The target is a NirD/YgiW/YdeI family stress tolerance protein from Mesorhizobium sp. YM1C-6-2.

Target sequence: MHSSLGSVQSNVTIVEQARTARVGSRVSLTGSLKKEVRRAQYLFRDATGDIRVRIERKFWRGPEVTSTTVLQLRGKVETDVRGRFVDVYYFRILD

Starting nanobody, numbered sequentially along the chain: QVQLQESGGGLVMTGGSLRLSCAVSGRTSRLTAVAWFRQAPGKEREFVSGMILLFDGTYSADSVKDRFTISRDKTKNTVYLQMNSLKPEDTAVYYCAAPEGIDLRLRLDLSQYQYWGQGTQVTVSS

A model of the two together, with the target as the first chain:
Amino acid sequence: MHSSLGSVQSNVTIVEQARTARVGSRVSLTGSLKKEVRRAQYLFRDATGDIRVRIERKFWRGPEVTSTTVLQLRGKVETDVRGRFVDVYYFRILD
Amino acid sequence: QVQLQESGGGLVMTGGSLRLSCAVSGRTSRLTAVAWFRQAPGKEREFVSGMILLFDGTYSADSVKDRFTISRDKTKNTVYLQMNSLKPEDTAVYYCAAPEGIDLRLRLDLSQYQYWGQGTQVTVSS
Repeated sequence: MHSSLGSVQSNVTIVEQARTARVGSRVSLTGSLKKEVRRAQYLFRDATGDIRVRIERKFWRGPEVTSTTVLQLRGKVETDVRGRFVDVYYFRILD
Repeated sequence: QVQLQESGGGLVMTGGSLRLSCAVSGRTSRLTAVAWFRQAPGKEREFVSGMILLFDGTYSADSVKDRFTISRDKTKNTVYLQMNSLKPEDTAVYYCAAPEGIDLRLRLDLSQYQYWGQGTQVTVSS
């Protein structure tokens, strides 16, 4: 089975795929947070490019994120007025 | 893998304070979060307070958020639970726990936590 442009993909594992995946697609990406671009929104990078991710902070108390730690994250492709992003619900730290 | 060891439990009077420690060893560079749970006799283990280590962000159960504070010392790989204004209903075995990765939607759910300490008893007397 192959994906067509705009279809929900069952195996989105790199940023390049996530940038073209249909809204609602689940992703599992490995890369780094490079910077916080807005509250709770970050630029996430792997070997194939950059994508904006949201890691919700409303239930946390603490300072803003400044880490460039390598993460595996899982989330859903969403969209807003600025374009596509990944809404993150899970992450794991990889060295 | 990660190993966890609690300490600092004991007997304390109502209104008193106690600081619990959770010493973490093993592959600590991969540590995503540490949380405290507690279990009173005859009750289910329940979430108390946790920290997302990437952000040093803290989260606590409503019942303790004004009295308990979670913190850490990176140089000692230790997470602390400062418990103030203790009440008899805080009597429990307290456990620290850590997940491999964390689902933020289920951060309070004990099933998300793979690594557990042995527990430390806290007894609050009137």

Every structure and binding outcome here comes from computation, and none has been measured.

Would you keep the P99V mutant or drop it? It makes little difference, as predicted binding doesn't shift. The binder's P99 sits in CDR3 with no steady contact to the target, and valine makes none either. The starting design remains the running best.

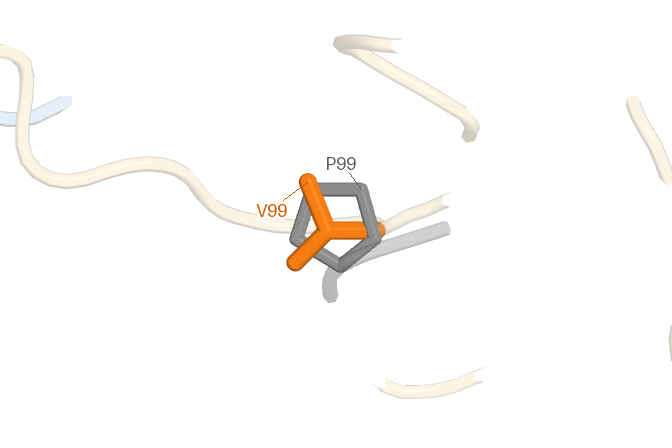
P99V, with no target residue near enough to draw; in the close-ups, the old side chain is gray, the new one orange and target residues blue. Only one of the repeated predictions is pictured each time, with dashes for its possible hydrogen bonds; some don't hold up in repeat predictions, and the text doesn't count them.

Does the R107F mutant gain or lose affinity for the target? Neither, according to the prediction. This CDR3 arginine rests against the target's F59, while the phenylalanine finds no lasting partner. That contact appears to be dispensable, but with nothing gained, R107 stays.

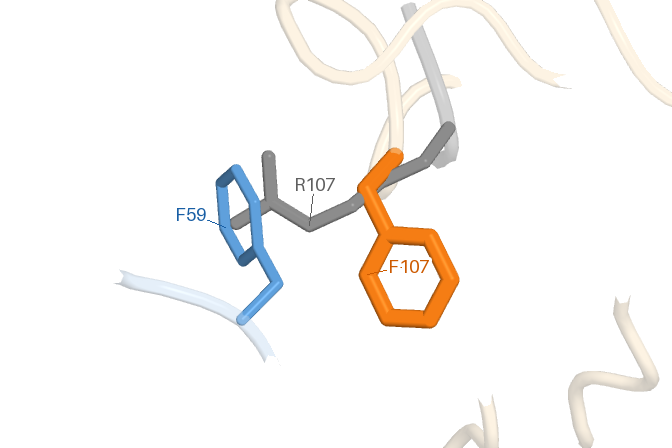
R107F beside the target's F59.

Does L104G reduce the binder's affinity? Yes, predicted affinity falls sharply. In CDR3, L104 nestles among the target's F59, W60, Y89 and F91, and its backbone hydrogen-bonds to that of Y89. The glycine mutant cannot be placed on the target with confidence. Losing the leucine probably strips a hydrophobic anchor from this aromatic patch, and glycine may also loosen the loop.

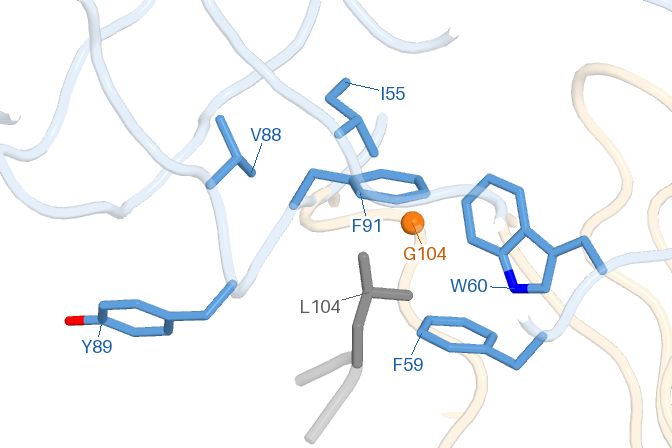
L104G laid onto the earlier design's pose, with the target's F59, W60, Y89 and F91.

Is T32W one to keep or to drop? Drop it, because modelled binding suffers. The CDR1 threonine touches the target's F91. Tryptophan keeps that contact and reaches the target's I93, but the binder's L54 loses its own contact with F91. The big ring may be crowding a neighbor out of place.

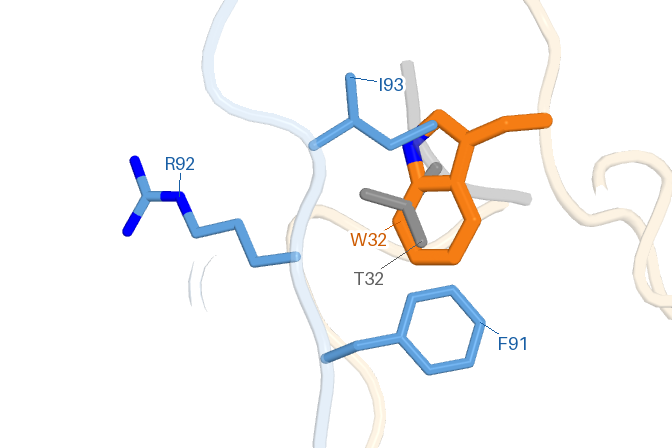
T32W with the target's F91, R92 and I93.

Does the D103R mutant gain or lose affinity? It is predicted to lose a great deal. D103, in CDR3, only grazes the target's Y89 and Y90, yet with arginine there the model finds no reliable binding position. Such light contacts don't explain the loss. The aspartate may help shape the loop, which a longer side chain of opposite charge could upset.

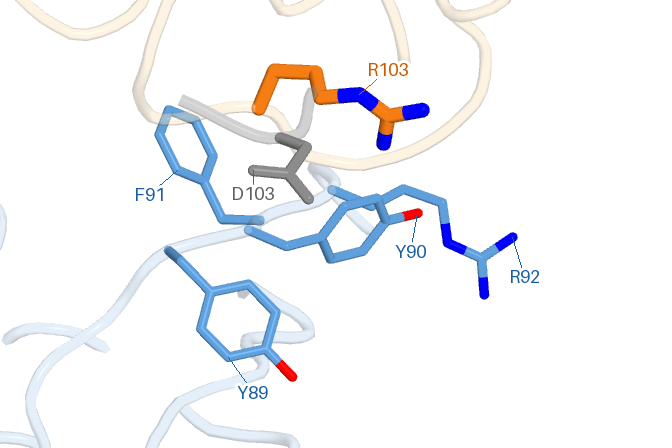
D103R laid onto the earlier design's pose, near the target's Y89, Y90, F91 and R92.

Does L108E weaken the binder's hold on the target? No, predicted affinity increases. Neither leucine nor glutamate at this CDR3 position makes steady contact with the target, so direct contacts offer no explanation. An effect on the loop's shape or charge balance is possible, given the binder's nearby R105 and R107. The L108E mutant becomes the running best.

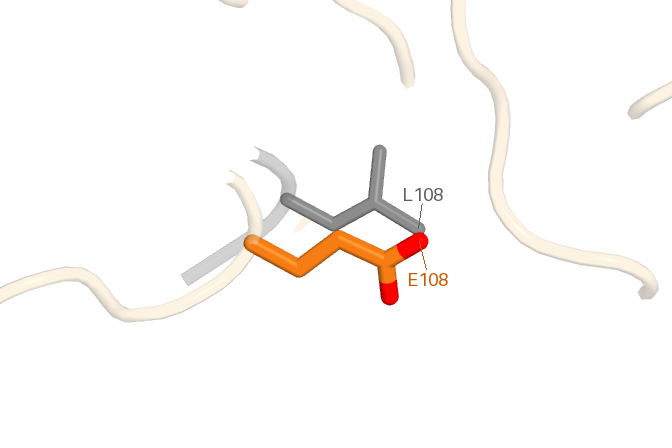
L108E, with no target residue close enough to be drawn.

Would you keep or drop L54M? Either way, computed binding stays about level. The CDR2 leucine lies against the target's L71 and F91. Methionine keeps L71 and trades F91 for T69, while the binder's R107 picks up a salt bridge to the target's E56. One greasy side chain seems able to stand in for another, and the running best keeps its leucine.

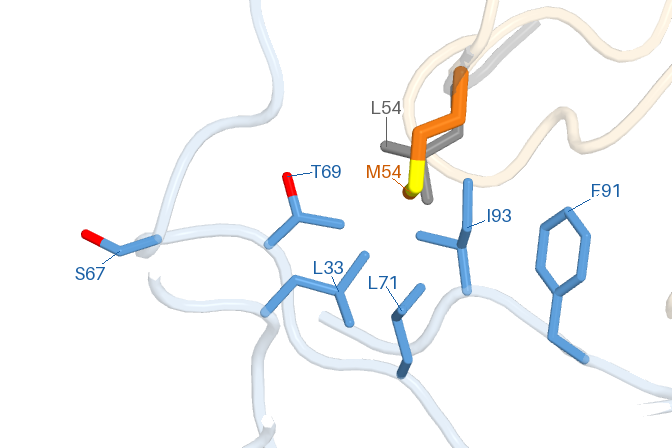
L54M with the target's T69, L71 and F91 among the surrounding residues.

Does affinity rise or fall with G101L? It falls steeply in the prediction. The binder's G101, in CDR3, skims the target's Y90, F91 and R92, and the leucine mutant yields no trustworthy complex. The next binder residue, I102, pairs its backbone with the target's F91. That close approach may leave no room for leucine, or the loop may need a bend that glycine adopts more easily.

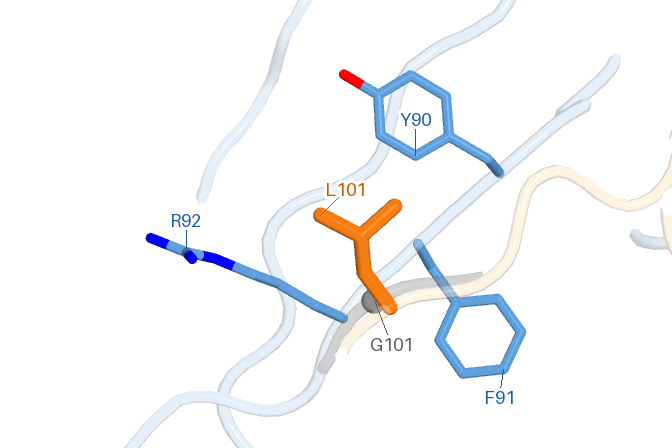
G101L next to the target's Y90, F91 and R92.

Does L104R reduce affinity for the target? Yes, the predicted loss is large. Arginine keeps the leucine's contact and backbone hydrogen bond with the target's Y89, and adds a hydrogen bond to the backbone of V88, but it gives up F59 and F91. Elsewhere, the binder's G57 and R107 both lose hold of the target's F59, and the binder's F55 exchanges the target's V65 for R57.

The binder's D103 does settle against the target's Y90, but the new contacts evidently fall short. Taken with the glycine mutant, this suggests that position 104 needs hydrophobic bulk among the target's aromatic rings.

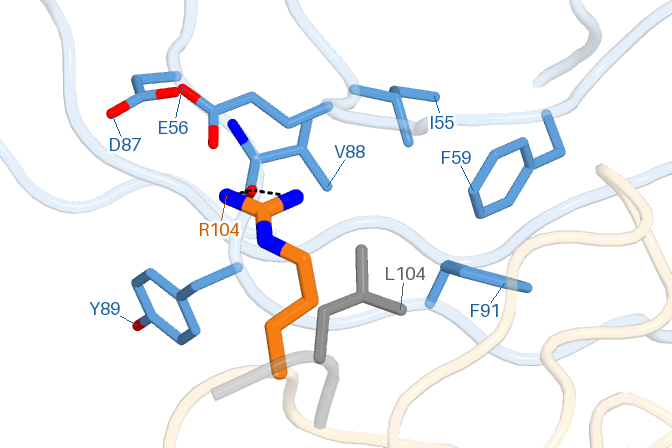
L104R with the target's F59, V88, Y89 and F91.

Should G57P be kept or dropped? Dropped, since predicted binding gets worse. The binder's G57, in CDR2, makes a backbone hydrogen bond with the target's F59. Proline leans against the target's F59 and W60, but the bond is gone. Proline has no backbone NH to donate and restricts how the chain bends, and either could account for the loss.

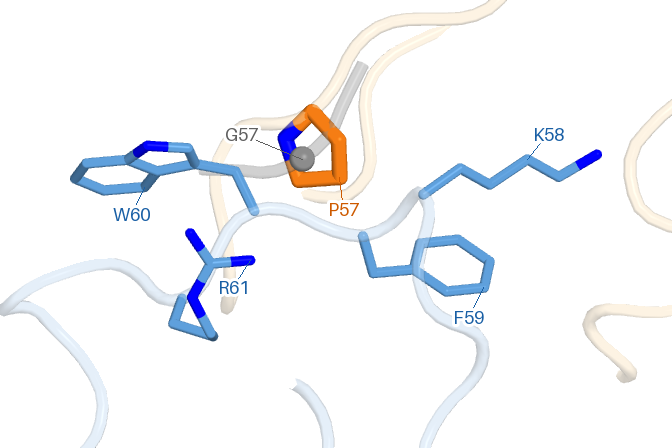
G57P alongside the target's K58, F59, W60 and R61.

Does the D56G mutant gain or lose affinity? It is expected to gain. The CDR2 aspartate sits against the target's G62, whereas glycine only brushes the target's F59 and R61. No strong new contact at this position explains the improvement. Removing the side chain may let the loop settle more comfortably, or spare a charged group the cost of shedding water. D56G joins L108E in the running best.

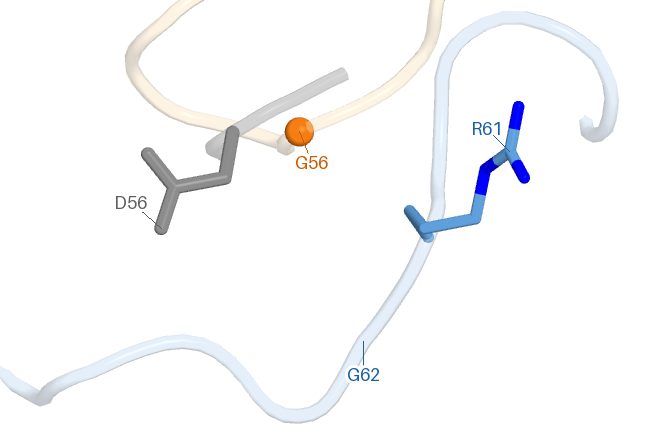
D56G near the target's R61 and G62.

Does L54Q lower the binder's affinity? Yes, modelled affinity decreases. Glutamine retains the leucine's contact with the target's F91 but swaps L71 for I93. It is about the size of methionine, which was tolerated, so the likelier problem is its polar amide in these oily surroundings. Leucine stays.

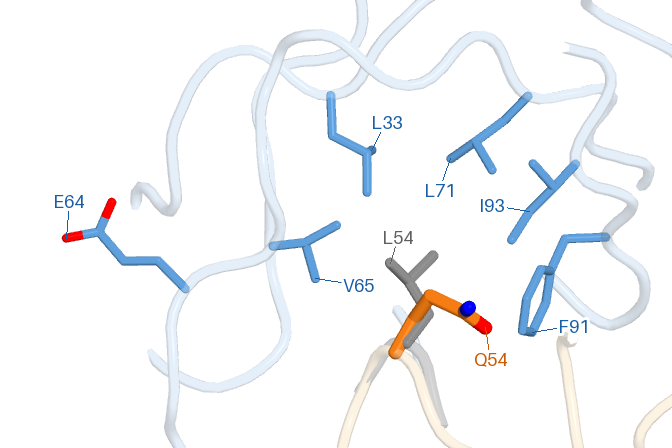
L54Q with the target's L71, F91 and I93.

Would you keep the D103Y mutant or drop it? Drop it, as predicted binding suffers badly. A tyrosine might seem good company for the target's Y89 and Y90, which the aspartate scarcely touches, but no convincing bound arrangement emerges. Arginine and tyrosine both add bulk and remove the negative charge, so these mutants cannot tell us which matters at this CDR3 position.

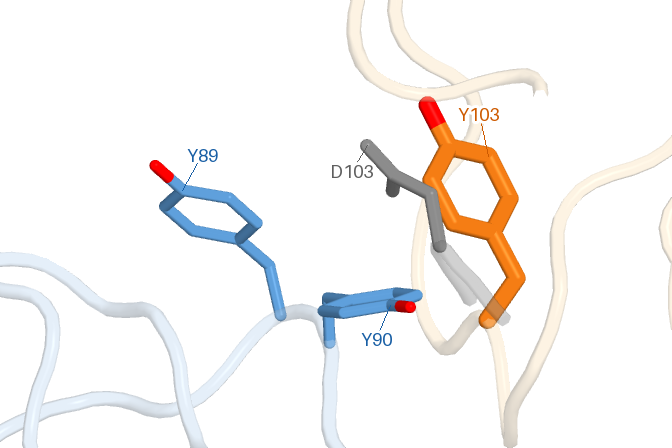
D103Y beside the target's Y89 and Y90.

Does R30T gain or lose affinity for the target? Neither, as computed affinity is essentially unchanged. In the running best, this CDR1 arginine touches the target's D95 and forms a salt bridge with it. Threonine keeps the contact without the bridge. A charge pair at the end of the target chain may be worth little, since water can compete for both partners. R30 is retained.

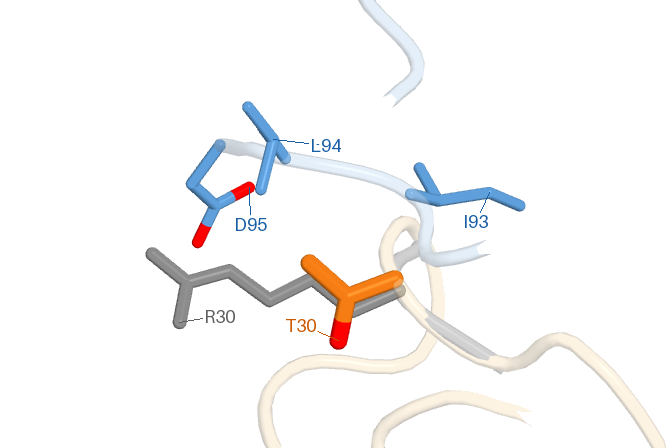
R30T with the target's I93, L94 and D95.

Does L54F reduce the binder's affinity? No, predicted affinity holds steady. Phenylalanine keeps the leucine's contacts with the target's L71 and F91 and spreads to L33, V65, T69 and I93. The binder's L104 also gains a contact with the target's I55. The site accommodates a ring, but the broader footprint brings no clear benefit, and the substitution is not carried forward.

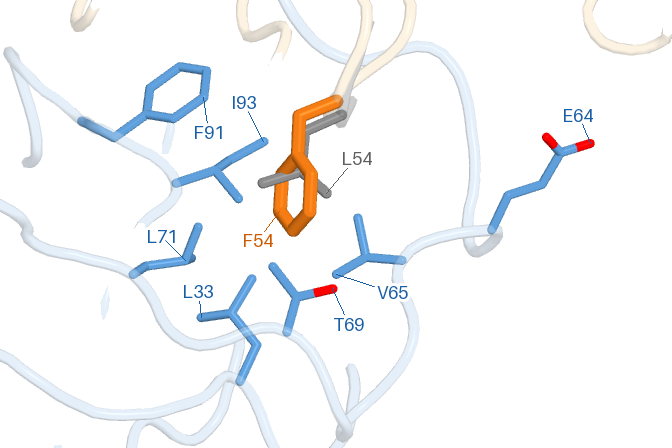
L54F among the target's L33, V65, T69, L71, F91 and I93.

Is L54Y worth keeping? It hardly matters, because modelled binding doesn't move. Tyrosine covers the same target residues as phenylalanine, and the binder's L104 again reaches the target's I55. The binder's R30 also adds a hydrogen bond to the backbone of the target's L94. Unlike glutamine, tyrosine carries its polar group on a large hydrophobic ring, which may be why it is tolerated. The running best is unchanged.

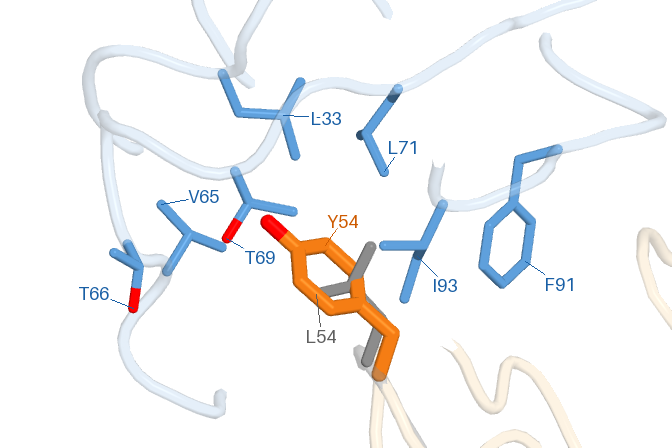
L54Y among the target's L33, V65, T69, L71, F91 and I93.

Does the I102V mutant gain or lose affinity? Neither, in the prediction. Isoleucine and valine at this CDR3 position both lie against the target's F91 and make a backbone hydrogen bond with it. Both are branched residues suited to an extended backbone, and isoleucine's extra carbon seems to add little. I102 stays in place.

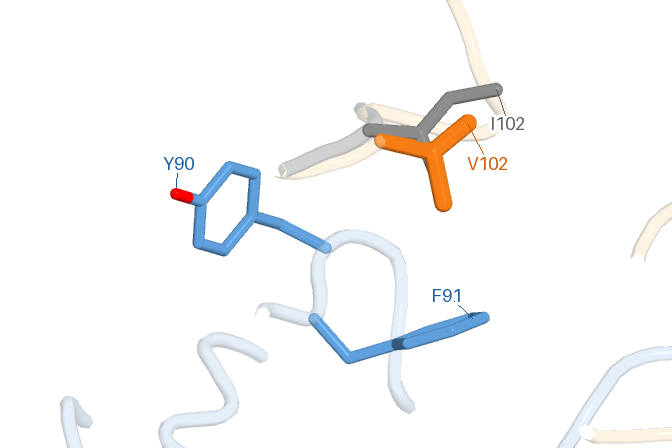
I102V with the target's Y90 and F91.

Does L54V reduce affinity for the target? No, predicted affinity is about the same. Valine loses the target's L71, keeps F91, picks up V65 and I93, and makes a backbone hydrogen bond with E64. Hydrophobic character seems to matter more here than size or exact partners. With no clear gain, leucine remains.

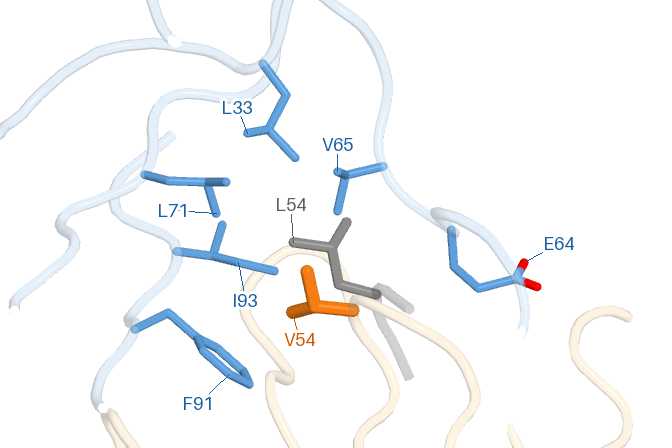
L54V with the target's E64, V65, L71, F91 and I93.

The best design overall is the D56G/L108E mutant, which is predicted to bind far better than the starting nanobody and has a confidently modelled interface.

Final sequence: QVQLQESGGGLVMTGGSLRLSCAVSGRTSRLTAVAWFRQAPGKEREFVSGMILLFGGTYSADSVKDRFTISRDKTKNTVYLQMNSLKPEDTAVYYCAAPEGIDLRLREDLSQYQYWGQGTQVTVSS

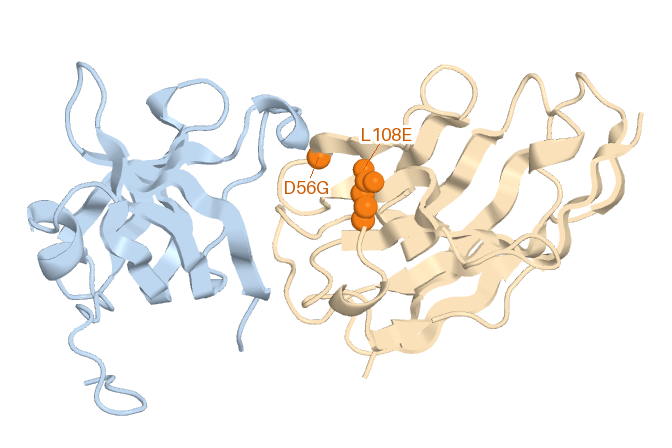
The whole final complex, with the target in pale blue, the binder in pale orange and the substitutions D56G/L108E marked by orange spheres.

The predictions favor a binder that covers the target's aromatic F59, Y89 and F91 with hydrophobic side chains and pairs with the backbone of those same residues. In CDR3, that means leucine at 104 and isoleucine or valine at 102, with G101 and D103 left alone despite their light contacts. Glutamate is preferred to leucine at 108, though it has no steady target partner.

In CDR2, the models favor glycine at 56 and 57 and a largely hydrophobic residue at 54, where anything tried from valine to tyrosine serves except polar glutamine. The binder's I52 and F55 also meet the target's F91, and its R27 and E100 form salt bridges with the target's D95 and R92, but none of these binder positions was varied. Positions 30, 99 and 107 each tolerate the one substitution tried.

The predicted liabilities are glycine or arginine at binder position 104, bulky replacements at 32, 101 or 103, proline at 57 and glutamine at 54. On this target, preserving the hydrophobic contacts and backbone pairing appears to matter more than adding new contacts.